Engineer: The target is a MoaD/ThiS family protein, with this sequence: MAEVRFLGAIRKAAGMATFGIDAASVEELLERLRRLMGAAFQEFVFQGEEIQRDVEVAVNGRRISFLGGPTSALSPFDQVTLSINGLRGFPGASSSADDADRYG

The starting nanobody, numbered sequentially like the target, is: EVQLVESGGGVVQPGGSLRLSCAASGFTVSDRGMYWYRQAAGIERELIASIFTSGNTDYVDSVKGRFTISRDNSENTMYLQMNSLRAEDTGLYYCATWGWTGTTWRRVWGQGTLVTVSS

Here is the predicted structure of the unmutated complex.
Amino acid sequence: MAEVRFLGAIRKAAGMATFGIDAASVEELLERLRRLMGAAFQEFVFQGEEIQRDVEVAVNGRRISFLGGPTSALSPFDQVTLSINGLRGFPGASSSADDADRYG
Amino acid sequence: EVQLVESGGGVVQPGGSLRLSCAASGFTVSDRGMYWYRQAAGIERELIASIFTSGNTDYVDSVKGRFTISRDNSENTMYLQMNSLRAEDTGLYYCATWGWTGTTWRRVWGQGTLVTVSS
């Protein structure tokens, strides 16, 4: 079972610091997490079926962009961290400095 | 380029069965999680079944025991076997996977296939 650590503002939205979850990949973990957590967490971390653009996901301290992305494998006892890499949480003080194109 | 094409939808009586197919291109179906969603008229798409790279599966309660998600690597296709169909199963069925841009991820959708359960 992997352990999810909620950092910063995500910890507040989750109402807890950590959560144990069975998952063999980051994508499996996130799908299961979306179903198990409350509405405040869901609205803060997800935009519909997609993770919010400013949410950073790391496995054992390495961002999934340096691994296999959403399909990065997880082993038992892996630590998955969720954090915000921007200023979201300030009313009306958002920045659009990192627009990512969407294709498909 | 990742593409998904659903097929197998149709009109069926309550209690009947259908098998939906999701033909994938641009990736191997065993290398990513794949998902079935359904959308009834006037309602948001809902996730109903998942199959992950591990082979683990998840289902929403309303379809557990009636629907089975599977995949066939030789045909690069995911399936949804739907049994004991009910009127509330009527809707547009989408297959989906994750796309990865290197820094962000998003859901990649097929065009959908219509299932109508009516007597």

Analyst: Every structure and binding outcome here is a computer prediction, not a measurement.

Engineer: What does R to S at position 107, in the binder's CDR3, do?

Analyst: The variant is predicted to bind far more weakly, so the start remains the running best. R107 forms a salt bridge with target E31 and hydrogen bonds involving backbone at E49 and E50, despite the target's positive R34 nearby. Serine lacks that reach and charge, and no reliable binding arrangement emerges.

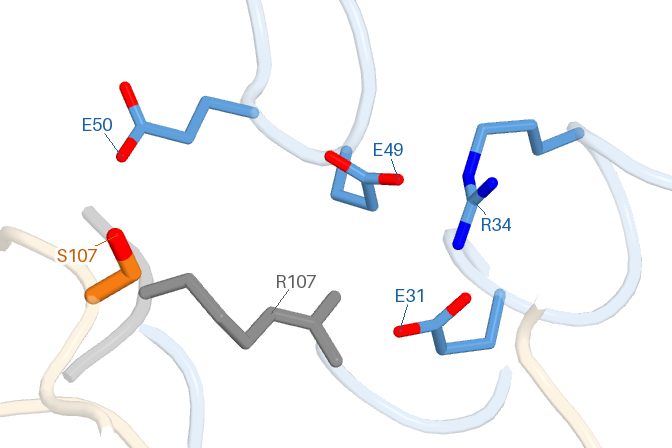
R (gray) to S (orange) at position 107, overlaid on the earlier pose, with target E31, R34, E49 and E50 in blue. Only one of the repeated predictions is pictured each time, with dashes for its possible hydrogen bonds; the text goes by what most predictions agree on, which may be fewer bonds.

Engineer: And W to N at position 100, also in CDR3?

Analyst: Predicted binding is about the same, and W100 stays. Its ring rests against target I64, S65, G69 and P70, whereas asparagine makes no lasting contact. The binder also shifts, parting its W105 from target I51. The contacts don't explain why these losses cost so little.

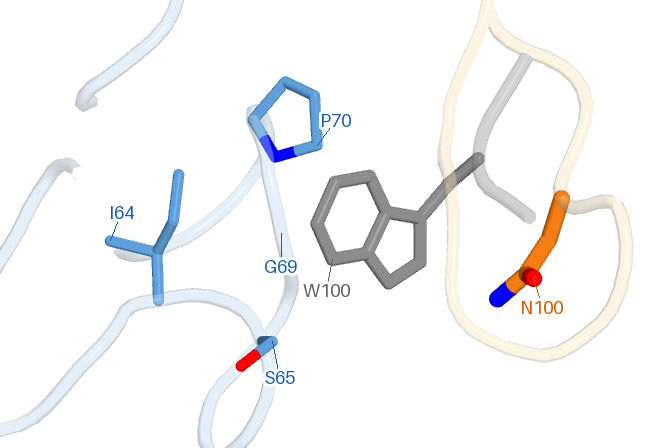
W to N at position 100, with target I64, S65, G69 and P70.

Engineer: What about T to N at position 53 in CDR2, with W to I at position 105 in CDR3?

Analyst: This variant outperforms the start in silico and becomes the running best. T53 only grazes target S25 and E27, while N53 makes a backbone hydrogen bond to E27. The smaller I105 keeps tryptophan's hydrophobic contact with target I51 and P70 but gives up V26, L30 and I64. Either substitution could account for the gain.

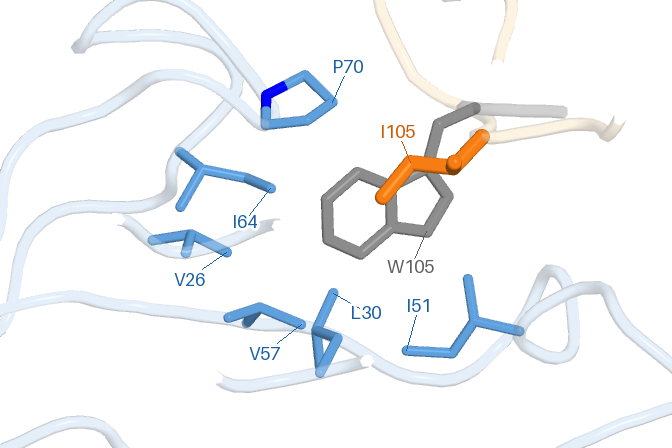
W to I at position 105, with target V26, L30, I51, V57, I64 and P70.

Engineer: How does G to N at position 99 fare?

Analyst: It is predicted to boost binding and is carried forward. Neither residue holds a steady contact with the target, so the contacts offer no explanation. Replacing a flexible glycine may help set the shape of CDR3.

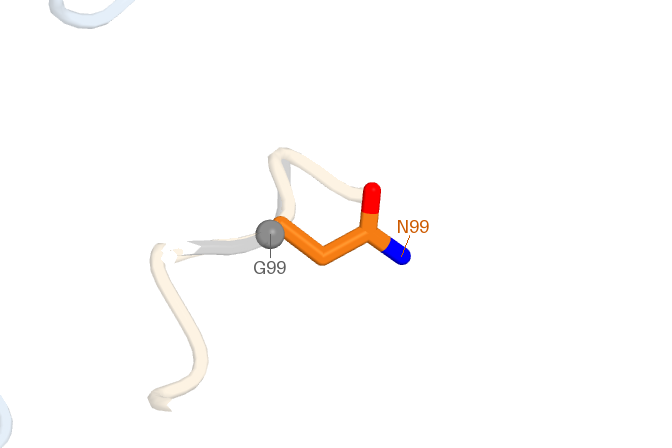
G to N at position 99, with no target residue close enough to draw.

Engineer: What about Y to Q at position 59 in CDR2, with W to L at position 98 in CDR3?

Analyst: The pair roughly matches the running best in silico and is not kept. W98 hydrogen bonds to target E27 and lies against E27, P70 and T71; leucine retains only the E27 packing. Binder Y35 gains a hydrogen bond to E27 while binder N53 loses its bonds to target S25 and E27, perhaps an even trade. Neither residue at 59 steadily touches the target.

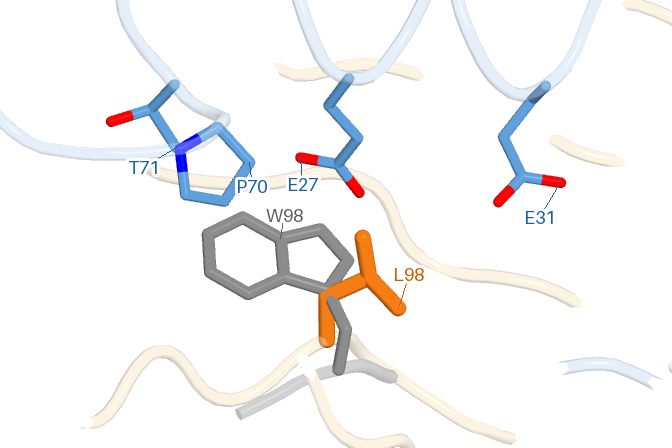
W to L at position 98, with target E27, E31, P70 and T71.

Engineer: And W to L at position 98 with T to I at position 57, in CDR2?

Analyst: That variant is predicted to bind more tightly and becomes the running best. L98 here touches both E27 and P70 of the target. Binder Y35 again gains its hydrogen bond to E27, N53 again loses its bonds, and binder W100 reaches target T71. T57 brushes target R32, while I57 has no stable contact. Since leucine gives no gain in the previous pairing, it can't take sole credit.

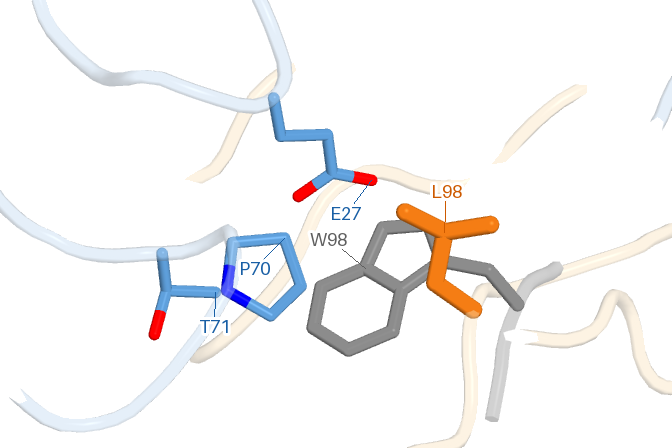
W to L at position 98, with target E27, P70 and T71.

Engineer: What happens with I to L at position 105 and R to G at position 107?

Analyst: Together they are predicted to diminish binding sharply, and both are dropped. I105 touches target P70 and R107 engages target E31, E49 and E50, but the variant cannot be placed with confidence. Losing arginine is the likelier cause, given the serine result.

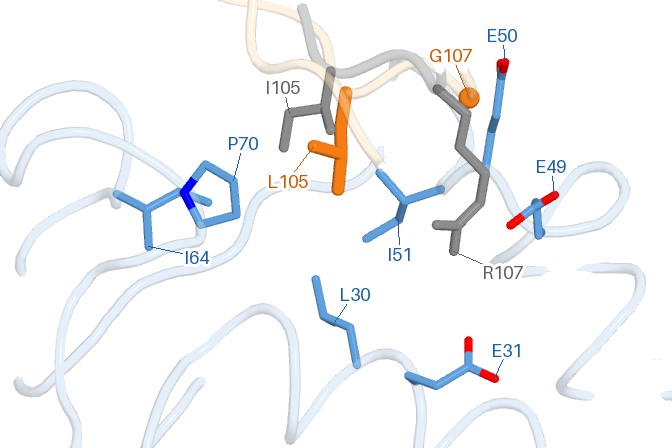
I to L at position 105 and R to G at position 107, with target residues including E31, E49, E50 and P70.

Engineer: What about L to R at position 98 alone?

Analyst: It underperforms by a wide margin in silico, so L98 stays. Arginine trades packing against target E27 and P70 for salt bridges with E27, E31 and E50. Binder R107 gains salt bridges too, but binder Y35, W100 and I105 lose packing against target E27, G69 and P70, respectively. Charge pairing apparently fails to repay the disturbed fit and the cost of stripping water from charged groups.

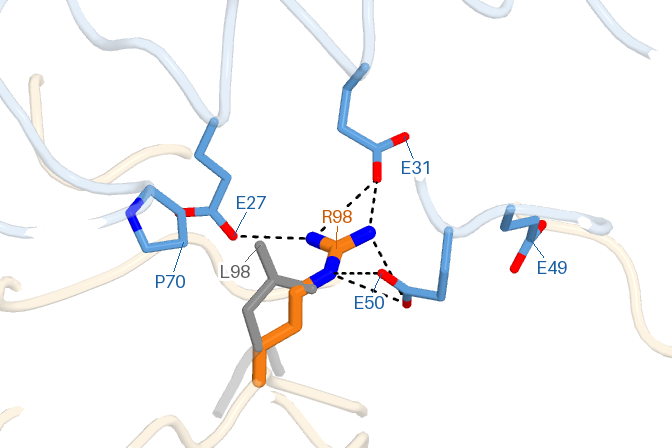
L to R at position 98, with target E27, E31, E49, E50 and P70.

Engineer: In CDR2, what of S to R at position 50 with S to W at position 54?

Analyst: The variant is predicted to bind far worse, and both serines stay. S50 has no regular target contact, while S54 hydrogen bonds to target E28. The bulky replacements may crowd the interface, but there is no dependable model of the complex to show it.

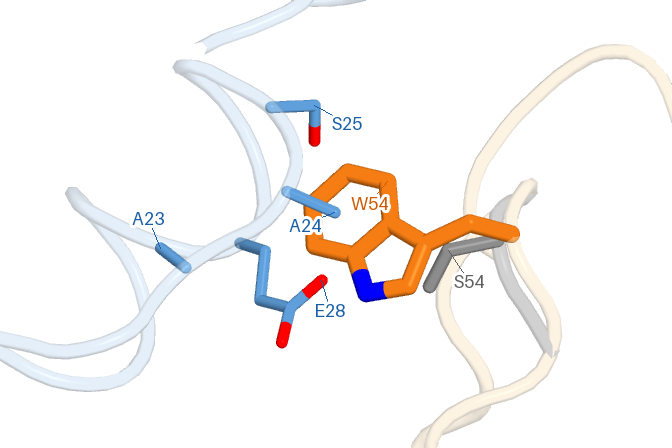
S to W at position 54, overlaid on the earlier pose, with target A23, A24, S25 and E28.

Engineer: And F to S at position 52 with L to R at position 98?

Analyst: This pair is predicted to bind much more weakly and is discarded. It removes the CDR2 ring lying against target E28 and E31, plus the leucine against target E27 and P70, and its own placement is uncertain. R98 is already damaging alone, so the cost of losing F52 is unknown.

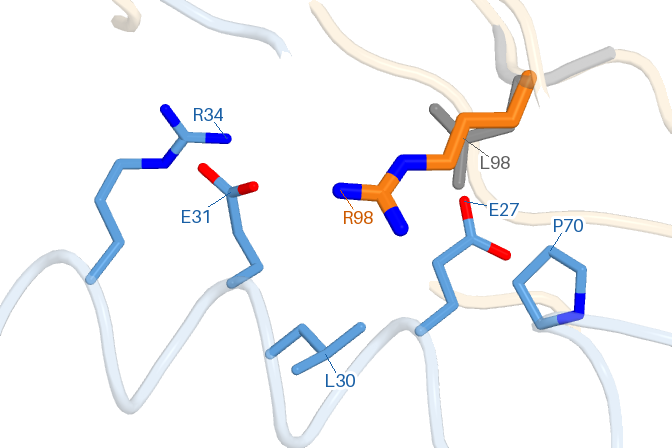
L to R at position 98, overlaid on the earlier pose, with target E27, L30, E31, R34 and P70.

Engineer: How about N to L at position 53 with W to S at position 100?

Analyst: It underperforms heavily in silico, leaving the running best unchanged. N53 now only skims target S25 and T71, but W100 covers target G69, P70 and T71 and hydrogen bonds to the G68 backbone. The variant's contacts can't be assigned reliably. Tryptophan may matter more here than in the start, where asparagine is tolerated, though L53 could contribute.

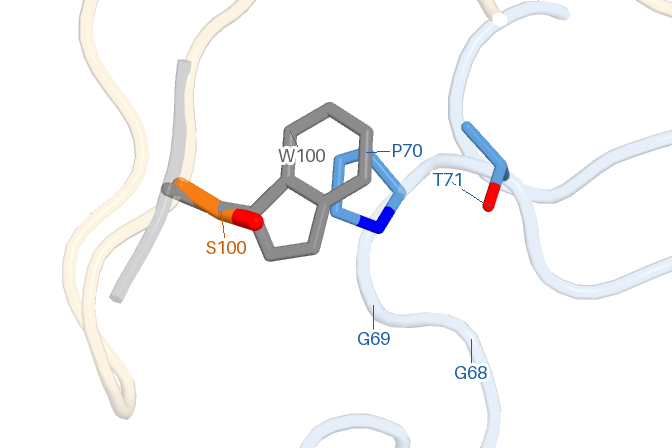
W to S at position 100, with target G68, G69, P70 and T71.

Engineer: What does R to H at position 107 do?

Analyst: It is predicted to diminish binding greatly, so R107 stays. Histidine keeps the backbone hydrogen bond to target E50 and touches E49, but loses the E31 salt bridge and the bond to E49's backbone. The binder's framework Y37 also loses its hydrogen bond to E49. A shorter, mostly neutral side chain seems unable to span these glutamates.

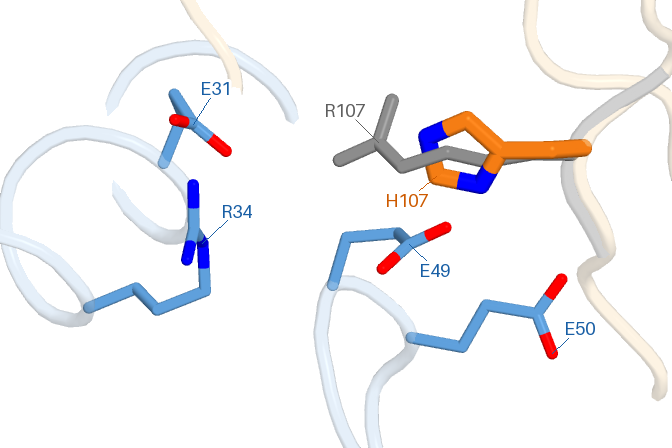
R to H at position 107, with target E31, R34, E49 and E50.

Engineer: And S to H at position 54 with R to E at position 107?

Analyst: The variant is predicted to bind much worse and is set aside. It yields no trustworthy complex. Target E31, E49 and E50 would plausibly repel a glutamate at 107, and serine's hydrogen bond to target E28 is removed too, so the effects can't be separated.

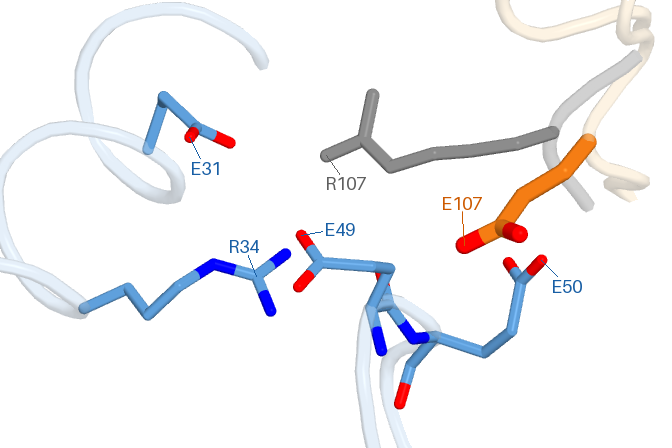
R to E at position 107, overlaid on the earlier pose, with target E31, R34, E49 and E50.

Engineer: What about Y to L at position 59?

Analyst: Predicted binding is essentially unchanged, and tyrosine is retained. Y59 has a backbone hydrogen bond to target R35, which leucine merely brushes. Neither that bond nor the ring appears essential.

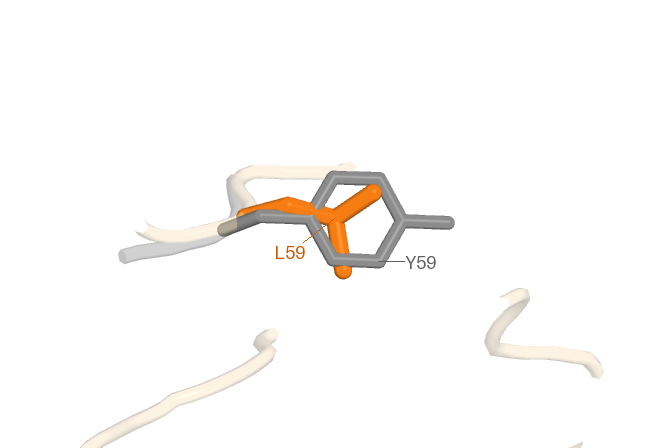
Y to L at position 59, with no target residue near enough to show.

Engineer: How do N to L at position 53 and I to M at position 105 fare?

Analyst: They underperform in silico, and neither is kept. L53 settles against target T71, and methionine extends beyond target P70 to L30 and I51. Binder W100 exchanges target T71 for S65. The added packing doesn't explain the decline.

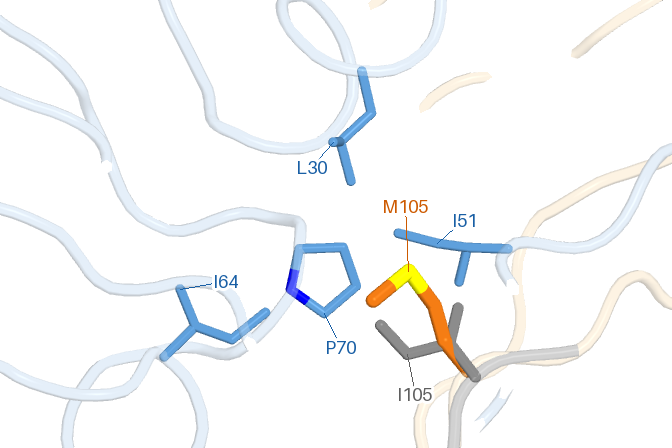
I to M at position 105, with target L30, I51, I64 and P70.

Engineer: And S to F at position 54 with I to L at position 105?

Analyst: This variant is predicted to bind more weakly and is not adopted. F54 replaces the hydrogen bond to target E28 with packing against A24, S25 and A73, while L105 touches target I51 as well as P70. Binder N53 gains hydrogen bonds, but binder L98 loses target P70 and binder W100 loses T71. Those losses may outweigh the new contacts.

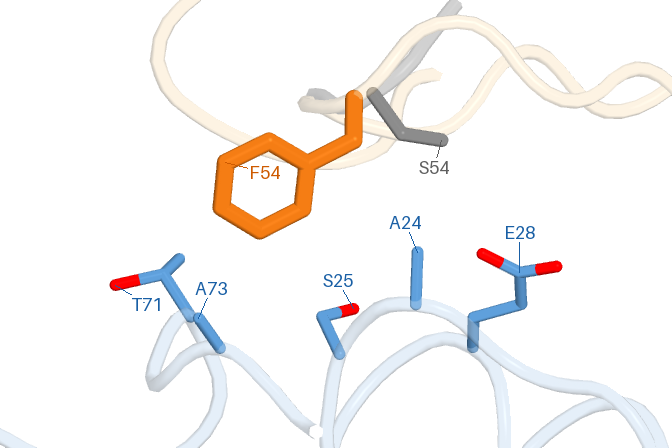
S to F at position 54, with target A24, S25, E28, T71 and A73.

Engineer: What about L to H at position 98 with I to K at position 105?

Analyst: The pair is predicted to bind far worse, so the running best stands. Both positions lose target P70. H98 hydrogen bonds to target E27, while K105 forms a salt bridge with target E31 and contacts E49 and E50. The binder shifts, and its G33 loses a backbone hydrogen bond to E27. Polar groups here may draw CDR3 away from its hydrophobic seat.

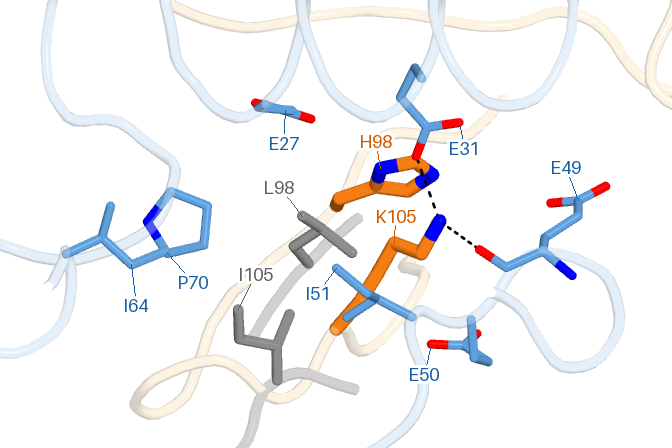
L to H at position 98 and I to K at position 105, with target residues including E27, E31, E49, E50 and P70.

Engineer: Which design is best overall?

Analyst: The one carrying T to N at position 53, T to I at position 57, W to L at position 98, G to N at position 99 and W to I at position 105. It is predicted to bind far more tightly than the start, with a confidently modelled interface.

Its sequence is: EVQLVESGGGVVQPGGSLRLSCAASGFTVSDRGMYWYRQAAGIERELIASIFNSGNIDYVDSVKGRFTISRDNSENTMYLQMNSLRAEDTGLYYCATLNWTGTTIRRVWGQGTLVTVSS

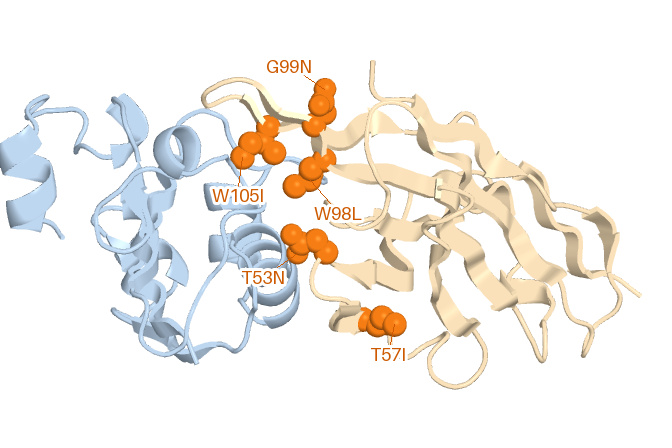
The whole final complex, with the target pale blue, the binder pale orange and side chains that differ from the start as orange spheres.

Engineer: What does this target want from a binder?

Analyst: The predictions favor arginine at binder position 107, linking target E31 to the E49 and E50 loop. They favor hydrophobic side chains around target P70: leucine at 98, isoleucine at 105 and, less certainly, tryptophan at 100. Asparagine is preferred to glycine at 99, without steady contact.

Along the target's helix, binder G33, Y35, S54 and N56 supply hydrogen bonds to E27 or E28, binder Y35 and F52 lay rings against E31, and binder D58 pairs with target R32. Framework Y37 and W109 meet target E49. None of these is varied alone, so their importance is inferred from the model.

The predictions argue against replacing R107, putting arginine at 98, making 98 and 105 polar together, or enlarging 50 and 54 together. Even on this acidic surface, extra salt bridges bring no predicted benefit when the packing around target P70 gives way.